Q: The target is a helix-turn-helix domain-containing protein from Gammaproteobacteria: MRTKHTKLLDWLKTATDEAVEATGTTRGYLRQIAYGNKVSSAEIASSIELATGGAVTRQELRPDDWSRIWPELTAA

The starting nanobody is: QLQLVESGGGLVQAGGSMRLSCAASGSDDNYYDGWHRQAPGKQRELVAAIVRDLTYYDDSVKGRFTISRDNTKNTVYLQMNSLKVEDTAVYYCARSGRLGAPPSYWGQGTQVTVSS

Modelled complex:
Amino acid sequence: MRTKHTKLLDWLKTATDEAVEATGTTRGYLRQIAYGNKVSSAEIASSIELATGGAVTRQELRPDDWSRIWPELTAA
Amino acid sequence: QLQLVESGGGLVQAGGSMRLSCAASGSDDNYYDGWHRQAPGKQRELVAAIVRDLTYYDDSVKGRFTISRDNTKNTVYLQMNSLKVEDTAVYYCARSGRLGAPPSYWGQGTQVTVSS
Repeated sequence: MRTKHTKLLDWLKTATDEAVEATGTTRGYLRQIAYGNKVSSAEIASSIELATGGAVTRQELRPDDWSRIWPELTAA
Repeated sequence: QLQLVESGGGLVQAGGSMRLSCAASGSDDNYYDGWHRQAPGKQRELVAAIVRDLTYYDDSVKGRFTISRDNTKNTVYLQMNSLKVEDTAVYYCARSGRLGAPPSYWGQGTQVTVSS
């Protein structure tokens, strides 16, 4: 497996159907992302960061290009 | 122990503006700050939330309300513009570990009344 996102897997164990729907995708797709089988789109990555209260970040979910997509995050 | 204190509510004419503040005191694990509101006879609803630079707005307030955070003051703001009578409610700030979960901390609320 590529990068495994343990905090996303943990979030999925207790996420309500409403919280999952708010990410704009499905539990199955989120599990694919969490196991590193899929890389989320920028939109879904932002939704995951918001839904997990910042526990799972856009930088973690898109490690290869987050600084190009969100250059404002490099100033931190 | 974290305490949340709202301020800035009151009476305003329709079309007017108001800024609510939520000051936090105590320890600070800032995952999620939110504003909720409860109108008479209705359930409490999430209005806006912020995590870092990411924001959420209920469709009824998009384009009119802006949530922001000042980390140096540990304070969250809700700028409410173009206010409508249906925005009348008690507004609560809240802090939670994630969207859709019950907040761990609530303020006592501040009344916002919009008159026509």

A: All structures and binding outcomes discussed here are computed predictions, not measurements.

Q: Numbering each chain sequentially, what does Tyr31Asn/Tyr32Val do in the nanobody's CDR1?

A: It is predicted to bind better and becomes the parent. Asn31 keeps the tyrosine's contact with target Gly53 and adds a hydrogen bond to its backbone, a plausible source of the gain. Position 32 still only grazes the target, while binder Leu99 gains contact with target Leu50.

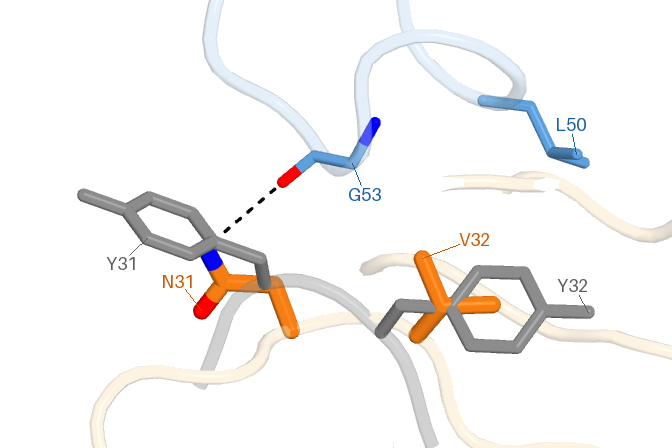
Tyr31Asn/Tyr32Val near target Leu50 and Gly53, with old side chains gray, new ones orange and target residues blue. Each close-up shows one of several predicted models, with close polar atoms joined by dashes; some don't hold up in repeat predictions, and the text doesn't count them.

Q: What about Arg98Lys/Gly100Phe in CDR3?

A: This is expected to be a much stronger binder, and both mutations carry forward. Lys98 retains arginine's contact with target Trp11 and a hydrogen bond to Thr14, but loses its other contacts. Phe100 lies against target Glu18 and Ala19, where glycine made no lasting contact. Covering that helical surface may help, though the step does not separate the mutations.

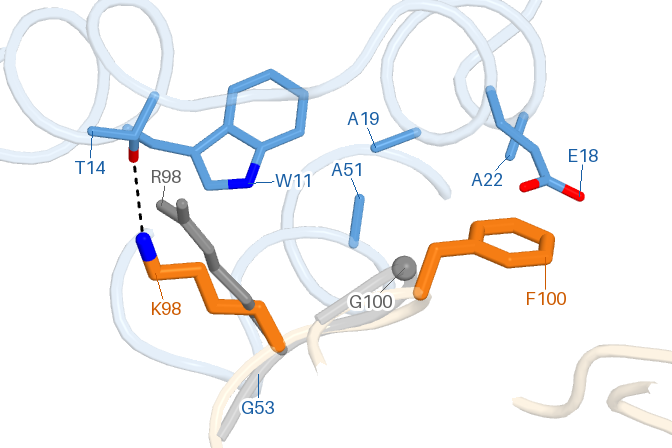
Arg98Lys/Gly100Phe with target Trp11, Thr14, Glu18 and Ala19.

Q: And Arg52Leu/Thr55Phe in CDR2?

A: It is predicted to bind far worse, so the parent stays. Leucine cannot replace arginine's salt bridge to target Glu49, and Phe55 loses threonine's faint contact with target Leu50. Binder Lys98 also loses its hydrogen bond to target Thr14.

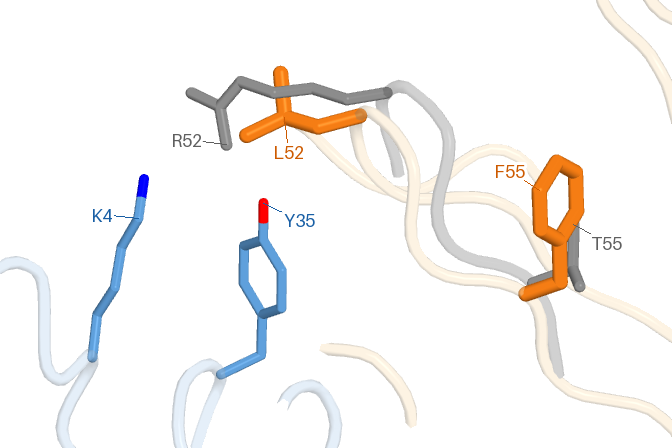
Arg52Leu/Thr55Phe with target Lys4 and Tyr35, the parent superimposed on the new pose.

Q: How does Asp53Gln/Phe100Arg fare?

A: A much weaker binder is expected. Gln53 rests against target Glu72 without aspartate's like charge, but gives up the salt bridge to target Arg58. Arg100 only brushes target Glu18, where the ring covered both Glu18 and Ala19. Either loss could matter.

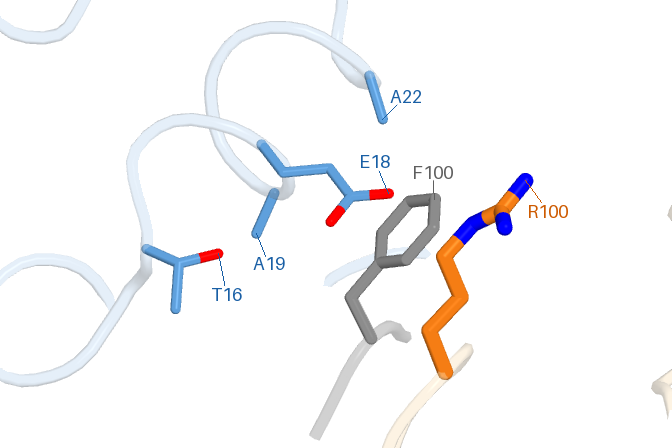
Phe100Arg beside target Glu18 and Ala19.

Q: What happens with Asn31Glu/Phe100Val?

A: The variant is predicted to bind worse. Glu31 loses the hydrogen bond to target Gly53, perhaps because its side chain lacks asparagine's donor group. Val100 still meets target Glu18 and Ala19, though with less surface to offer than a ring.

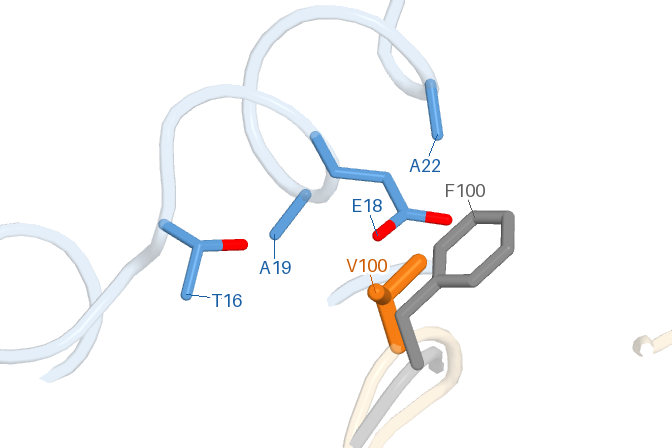
Phe100Val beside target Glu18 and Ala19.

Q: And Tyr56Phe/Leu99Ile?

A: This pair is predicted to bind much worse. Position 56 skims target Leu50 with either ring. Ile99 keeps leucine's packing and backbone hydrogen bond with target Ala51 and adds contact with Leu50. The contacts do not explain the drop.

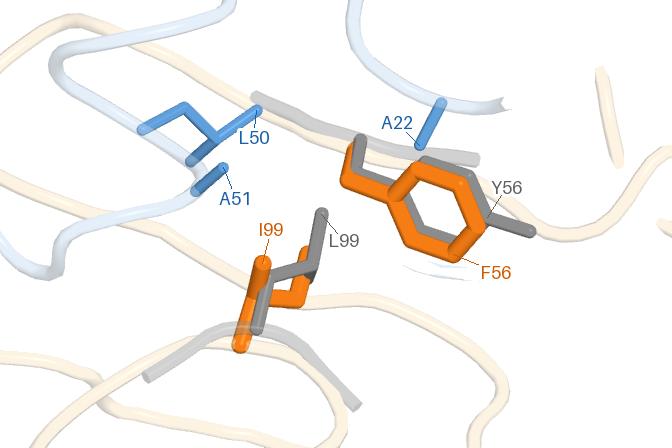
Tyr56Phe/Leu99Ile with target Ala22, Leu50 and Ala51.

Q: What does Asp53Ser/Leu54Ala do?

A: It is expected to make a far weaker binder. Ser53 reduces the salt bridge with target Arg58 to a hydrogen bond. Leu54 nestles against target Ser46, Glu49, Leu50 and Arg58, a patch that the short alanine hardly reaches.

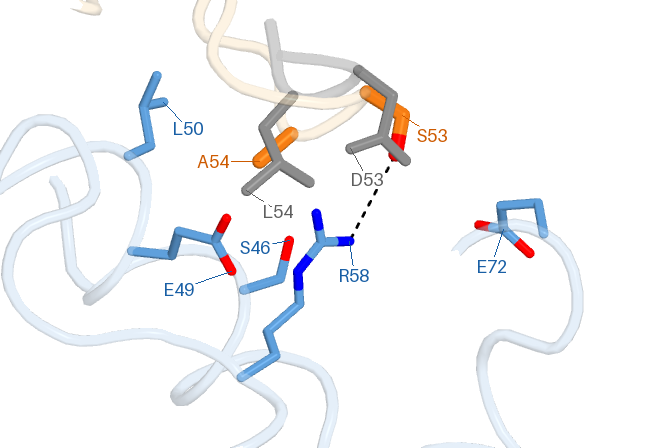
Asp53Ser/Leu54Ala with target Ser46, Glu49, Leu50, Arg58 and Glu72.

Q: How about Leu54Val/Lys98Gly?

A: Binding is predicted to be far worse. Val54 keeps leucine's partners, but Gly98 loses target Trp11 and Thr14. Binder Leu99 shifts its backbone hydrogen bond from target Ala51 to Leu50, and binder Phe100 leaves target Glu18, suggesting that flexible glycine lets CDR3 slip.

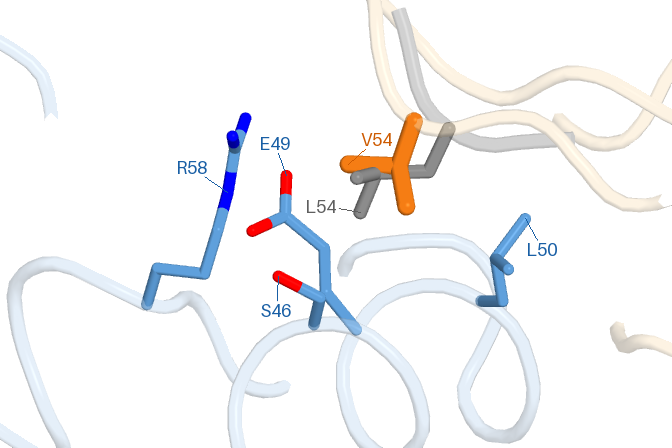
Leu54Val among target Ser46, Glu49, Leu50 and Arg58.

Q: And Asp53Ile/Lys98Val?

A: The result is expected to be a much weaker binder. Ile53 forfeits the salt bridge to target Arg58 and finds no stable partner. Val98 touches target Trp11 and Thr52, but its nonpolar side chain cannot hydrogen-bond to Thr14 as lysine does.

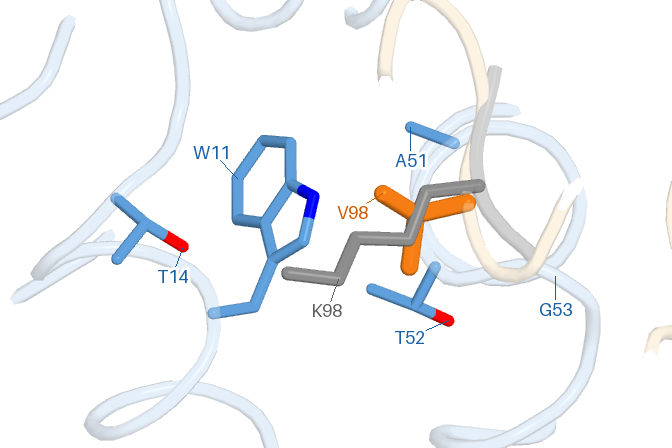
Lys98Val near target Trp11, Thr14 and Thr52.

Q: What comes of Thr55Trp/Leu99Phe?

A: It is predicted to bind far worse. In the parent, Thr55 grazes target Leu50, and Leu99 sits backbone to backbone with target Ala51. The larger rings may not fit, but the variant cannot be placed reliably, so its contacts are unknown.

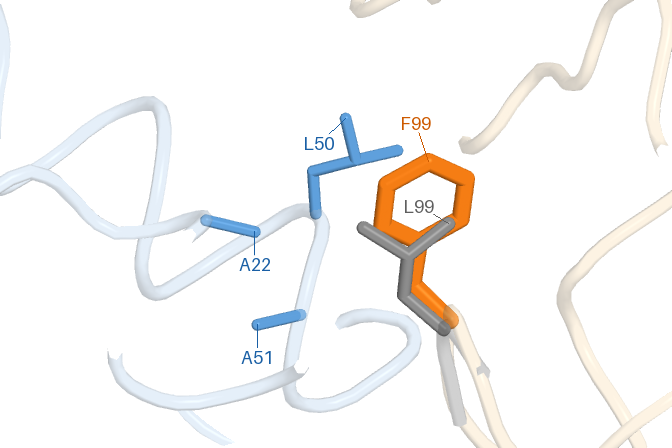
Leu99Phe with target Ala22, Leu50 and Ala51.

Q: What about Gly97Glu/Lys98Pro?

A: This step is expected to give a much weaker binder. Position 97 remains marginal beside target Thr52 and Gly53. Pro98 contacts target Trp11 and Thr52 without lysine's hydrogen bond to Thr14. Both mutations also restrict the backbone, which might strain the loop.

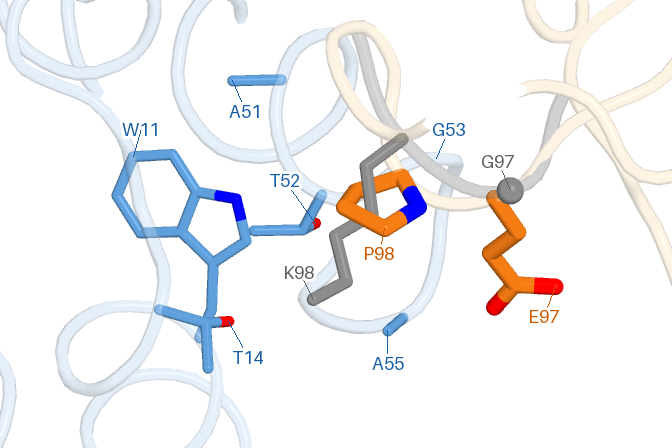
Gly97Glu/Lys98Pro near target Trp11, Thr14, Thr52 and Gly53.

Q: And Leu54Tyr/Lys98Val?

A: It is predicted to bind much worse. No dependable arrangement emerges to compare with the parent's contacts around target Leu50 and Trp11. Val98 allows a defined pose in an earlier step, so tyrosine's bulk is the likelier obstacle.

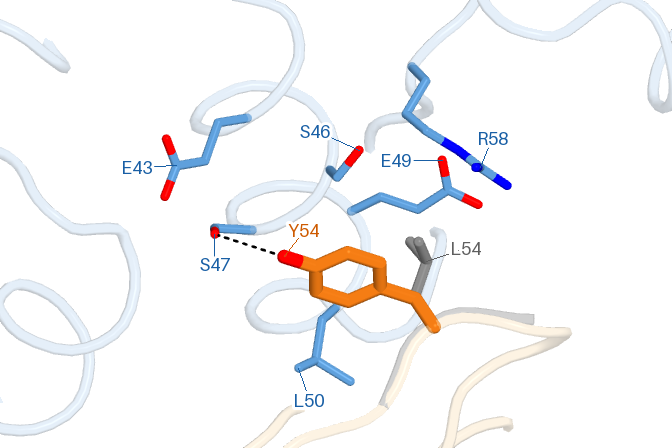
Leu54Tyr among target Ser46, Glu49, Leu50 and Arg58.

Q: How does Leu54Arg/Leu99Trp compare?

A: A far weaker binder is expected, and its position on the target is uncertain. Arginine would bring positive charge to where Leu54 meets target Arg58, while tryptophan might crowd Leu99's place against target Ala51.

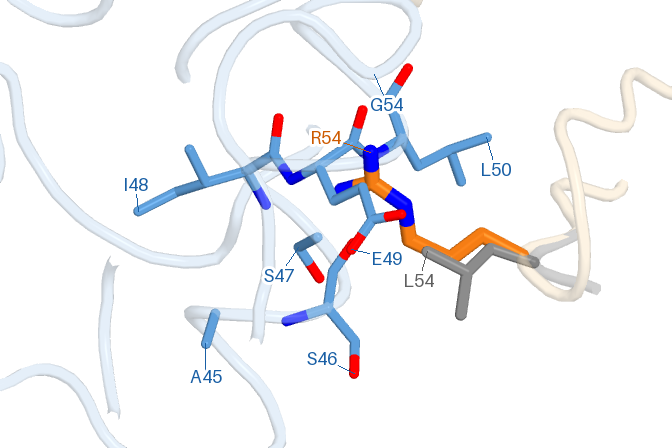
Leu54Arg, superimposed on the parent's pose, with target Ser46, Glu49 and Leu50.

Q: What does Asn31Tyr/Leu54Val do?

A: The design is predicted to bind far worse. Tyr31 bonds to the backbone of target Gly53 through its own backbone, replacing asparagine's bond, and the shorter Val54 loses target Glu49. These modest shifts only partly explain so large a drop.

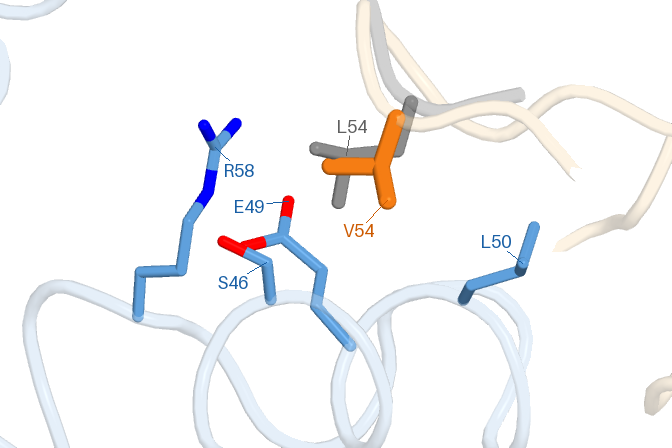
Leu54Val with target Ser46, Glu49, Leu50 and Arg58.

Q: And Val51Tyr/Phe100Tyr?

A: This is expected to be a stronger binder and becomes the parent. Tyr51 keeps valine's contacts with target Leu50 and Gly53 and extends to Glu49 and Gly54. Tyr100 covers target Glu18 and Ala19 as phenylalanine did. Binder Asn31 and Tyr56 settle against target Gly53 and Ala22 respectively, while binder Lys98 leaves target Trp11. Tyr51's wider reach may explain the gain, but neither mutation appears alone.

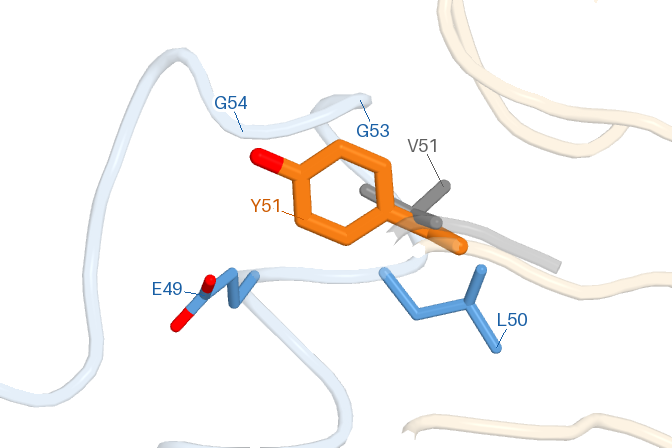
Val51Tyr with target Glu49, Leu50, Gly53 and Gly54.

Q: What about Leu54Glu/Lys98Asn?

A: It is predicted to bind worse, so the parent is unchanged. Glu54 gains a hydrogen bond to target Ser46 and a salt bridge to Arg58, but loses leucine's contact with Leu50 and approaches the like-charged Glu49. Those costs may outweigh the new bonds. Asn98 touches target Thr52, as lysine does in this parent.

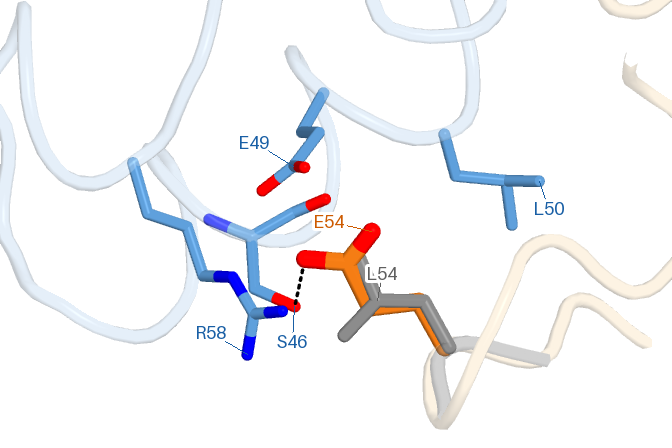
Leu54Glu among target Ser46, Glu49, Leu50 and Arg58.

Q: How does Leu54Trp/Tyr56Phe fare?

A: It is expected to be a much weaker binder. Without a trustworthy pose, the fate of the contacts around target Leu50 and Ala22 is unclear. Tyrosine, arginine and tryptophan at binder position 54 all accompany this uncertainty, suggesting limited room.

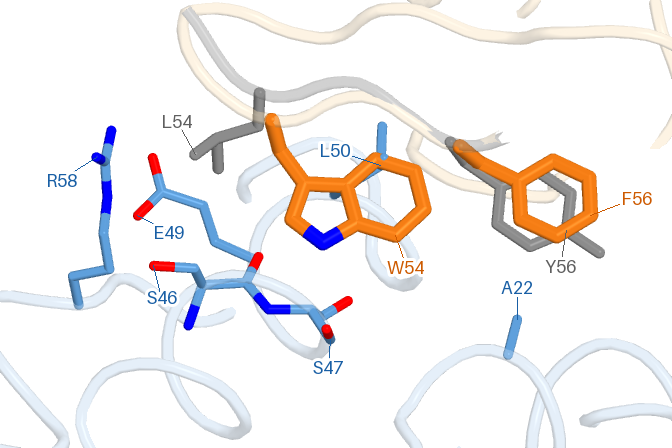
Leu54Trp/Tyr56Phe, superimposed on the parent's pose, with target Ala22, Ser46, Leu50 and Arg58.

Q: And Asp53Leu/Leu99Ile?

A: Far worse binding is predicted. Leu53 loses the salt bridge to target Arg58, and the neighboring bridge from binder Arg52 to target Glu49 disappears too. Ile99 keeps its hold on target Ala51 and adds Ala19, yet it also features in an earlier large drop, so either mutation could contribute.

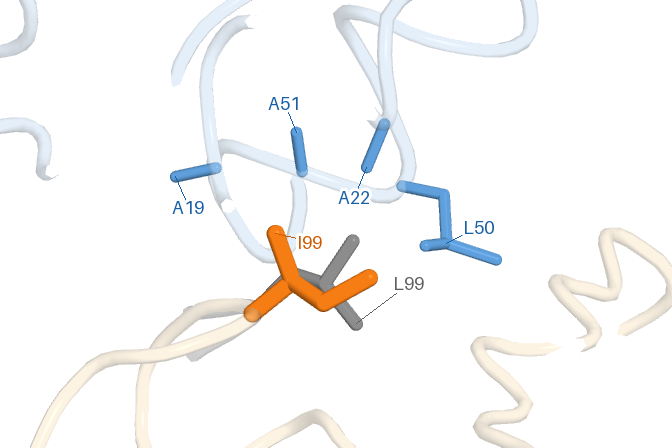
Leu99Ile near target Ala19, Ala22, Leu50 and Ala51.

Q: What happens with Leu54Ala/Gly97Ala?

A: This variant is predicted to bind much worse. Ala54 loses target Glu49 and Arg58 and only skims Ser46 and Leu50. Ala97, like glycine, scarcely meets the target, so the missing leucine packing seems the likelier cause.

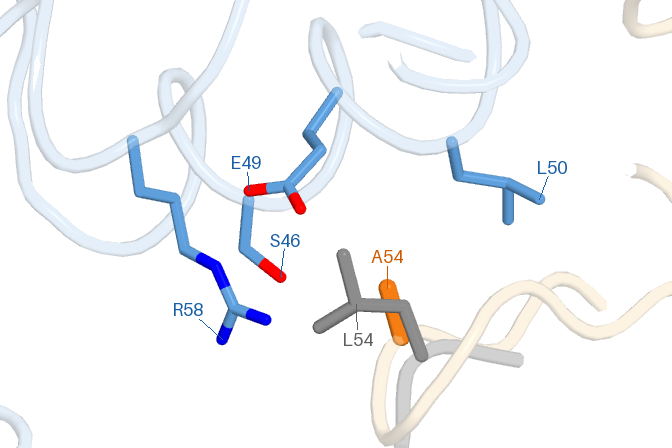
Leu54Ala among target Ser46, Glu49, Leu50 and Arg58.

Q: Which design ranks highest overall?

A: The one carrying Tyr31Asn/Tyr32Val/Val51Tyr/Arg98Lys/Gly100Tyr, predicted to bind far better than the start: QLQLVESGGGLVQAGGSMRLSCAASGSDDNNVDGWHRQAPGKQRELVAAIYRDLTYYDDSVKGRFTISRDNTKNTVYLQMNSLKVEDTAVYYCARSGKLYAPPSYWGQGTQVTVSS

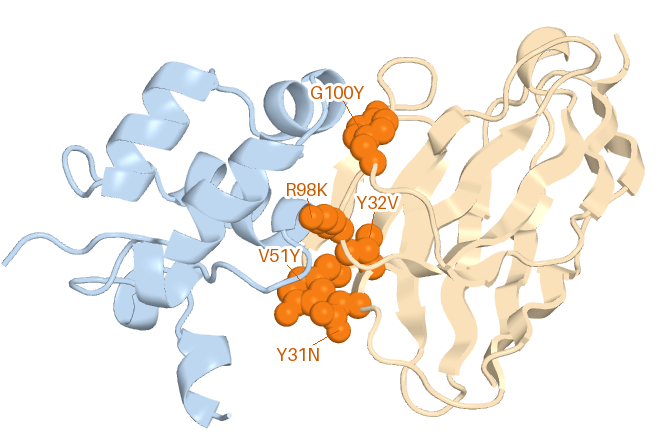
The whole final complex, with the target pale blue, the binder pale orange and side chains that differ from the start as orange spheres.

Q: What does this target want from a binder?

A: The mutations come in pairs, so individual preferences are inferences. In CDR2, the predictions favor Arg52 and Asp53 opposite target Glu49 and Arg58, a broad aromatic at 51, and a medium-sized hydrophobe, leucine, at 54 against target Leu50. In CDR1, they favor Asn31 bonding to the backbone of target Gly53. In CDR3, they favor lysine at 98, leucine at 99 against target Ala51, and an aromatic at 100 over target Glu18 and Ala19.

They disfavor removing either salt bridge, shrinking, enlarging or charging binder position 54, and putting isoleucine or a bulky ring at 99. Glycine, proline and valine at 98 likewise appear only in designs predicted to bind far worse.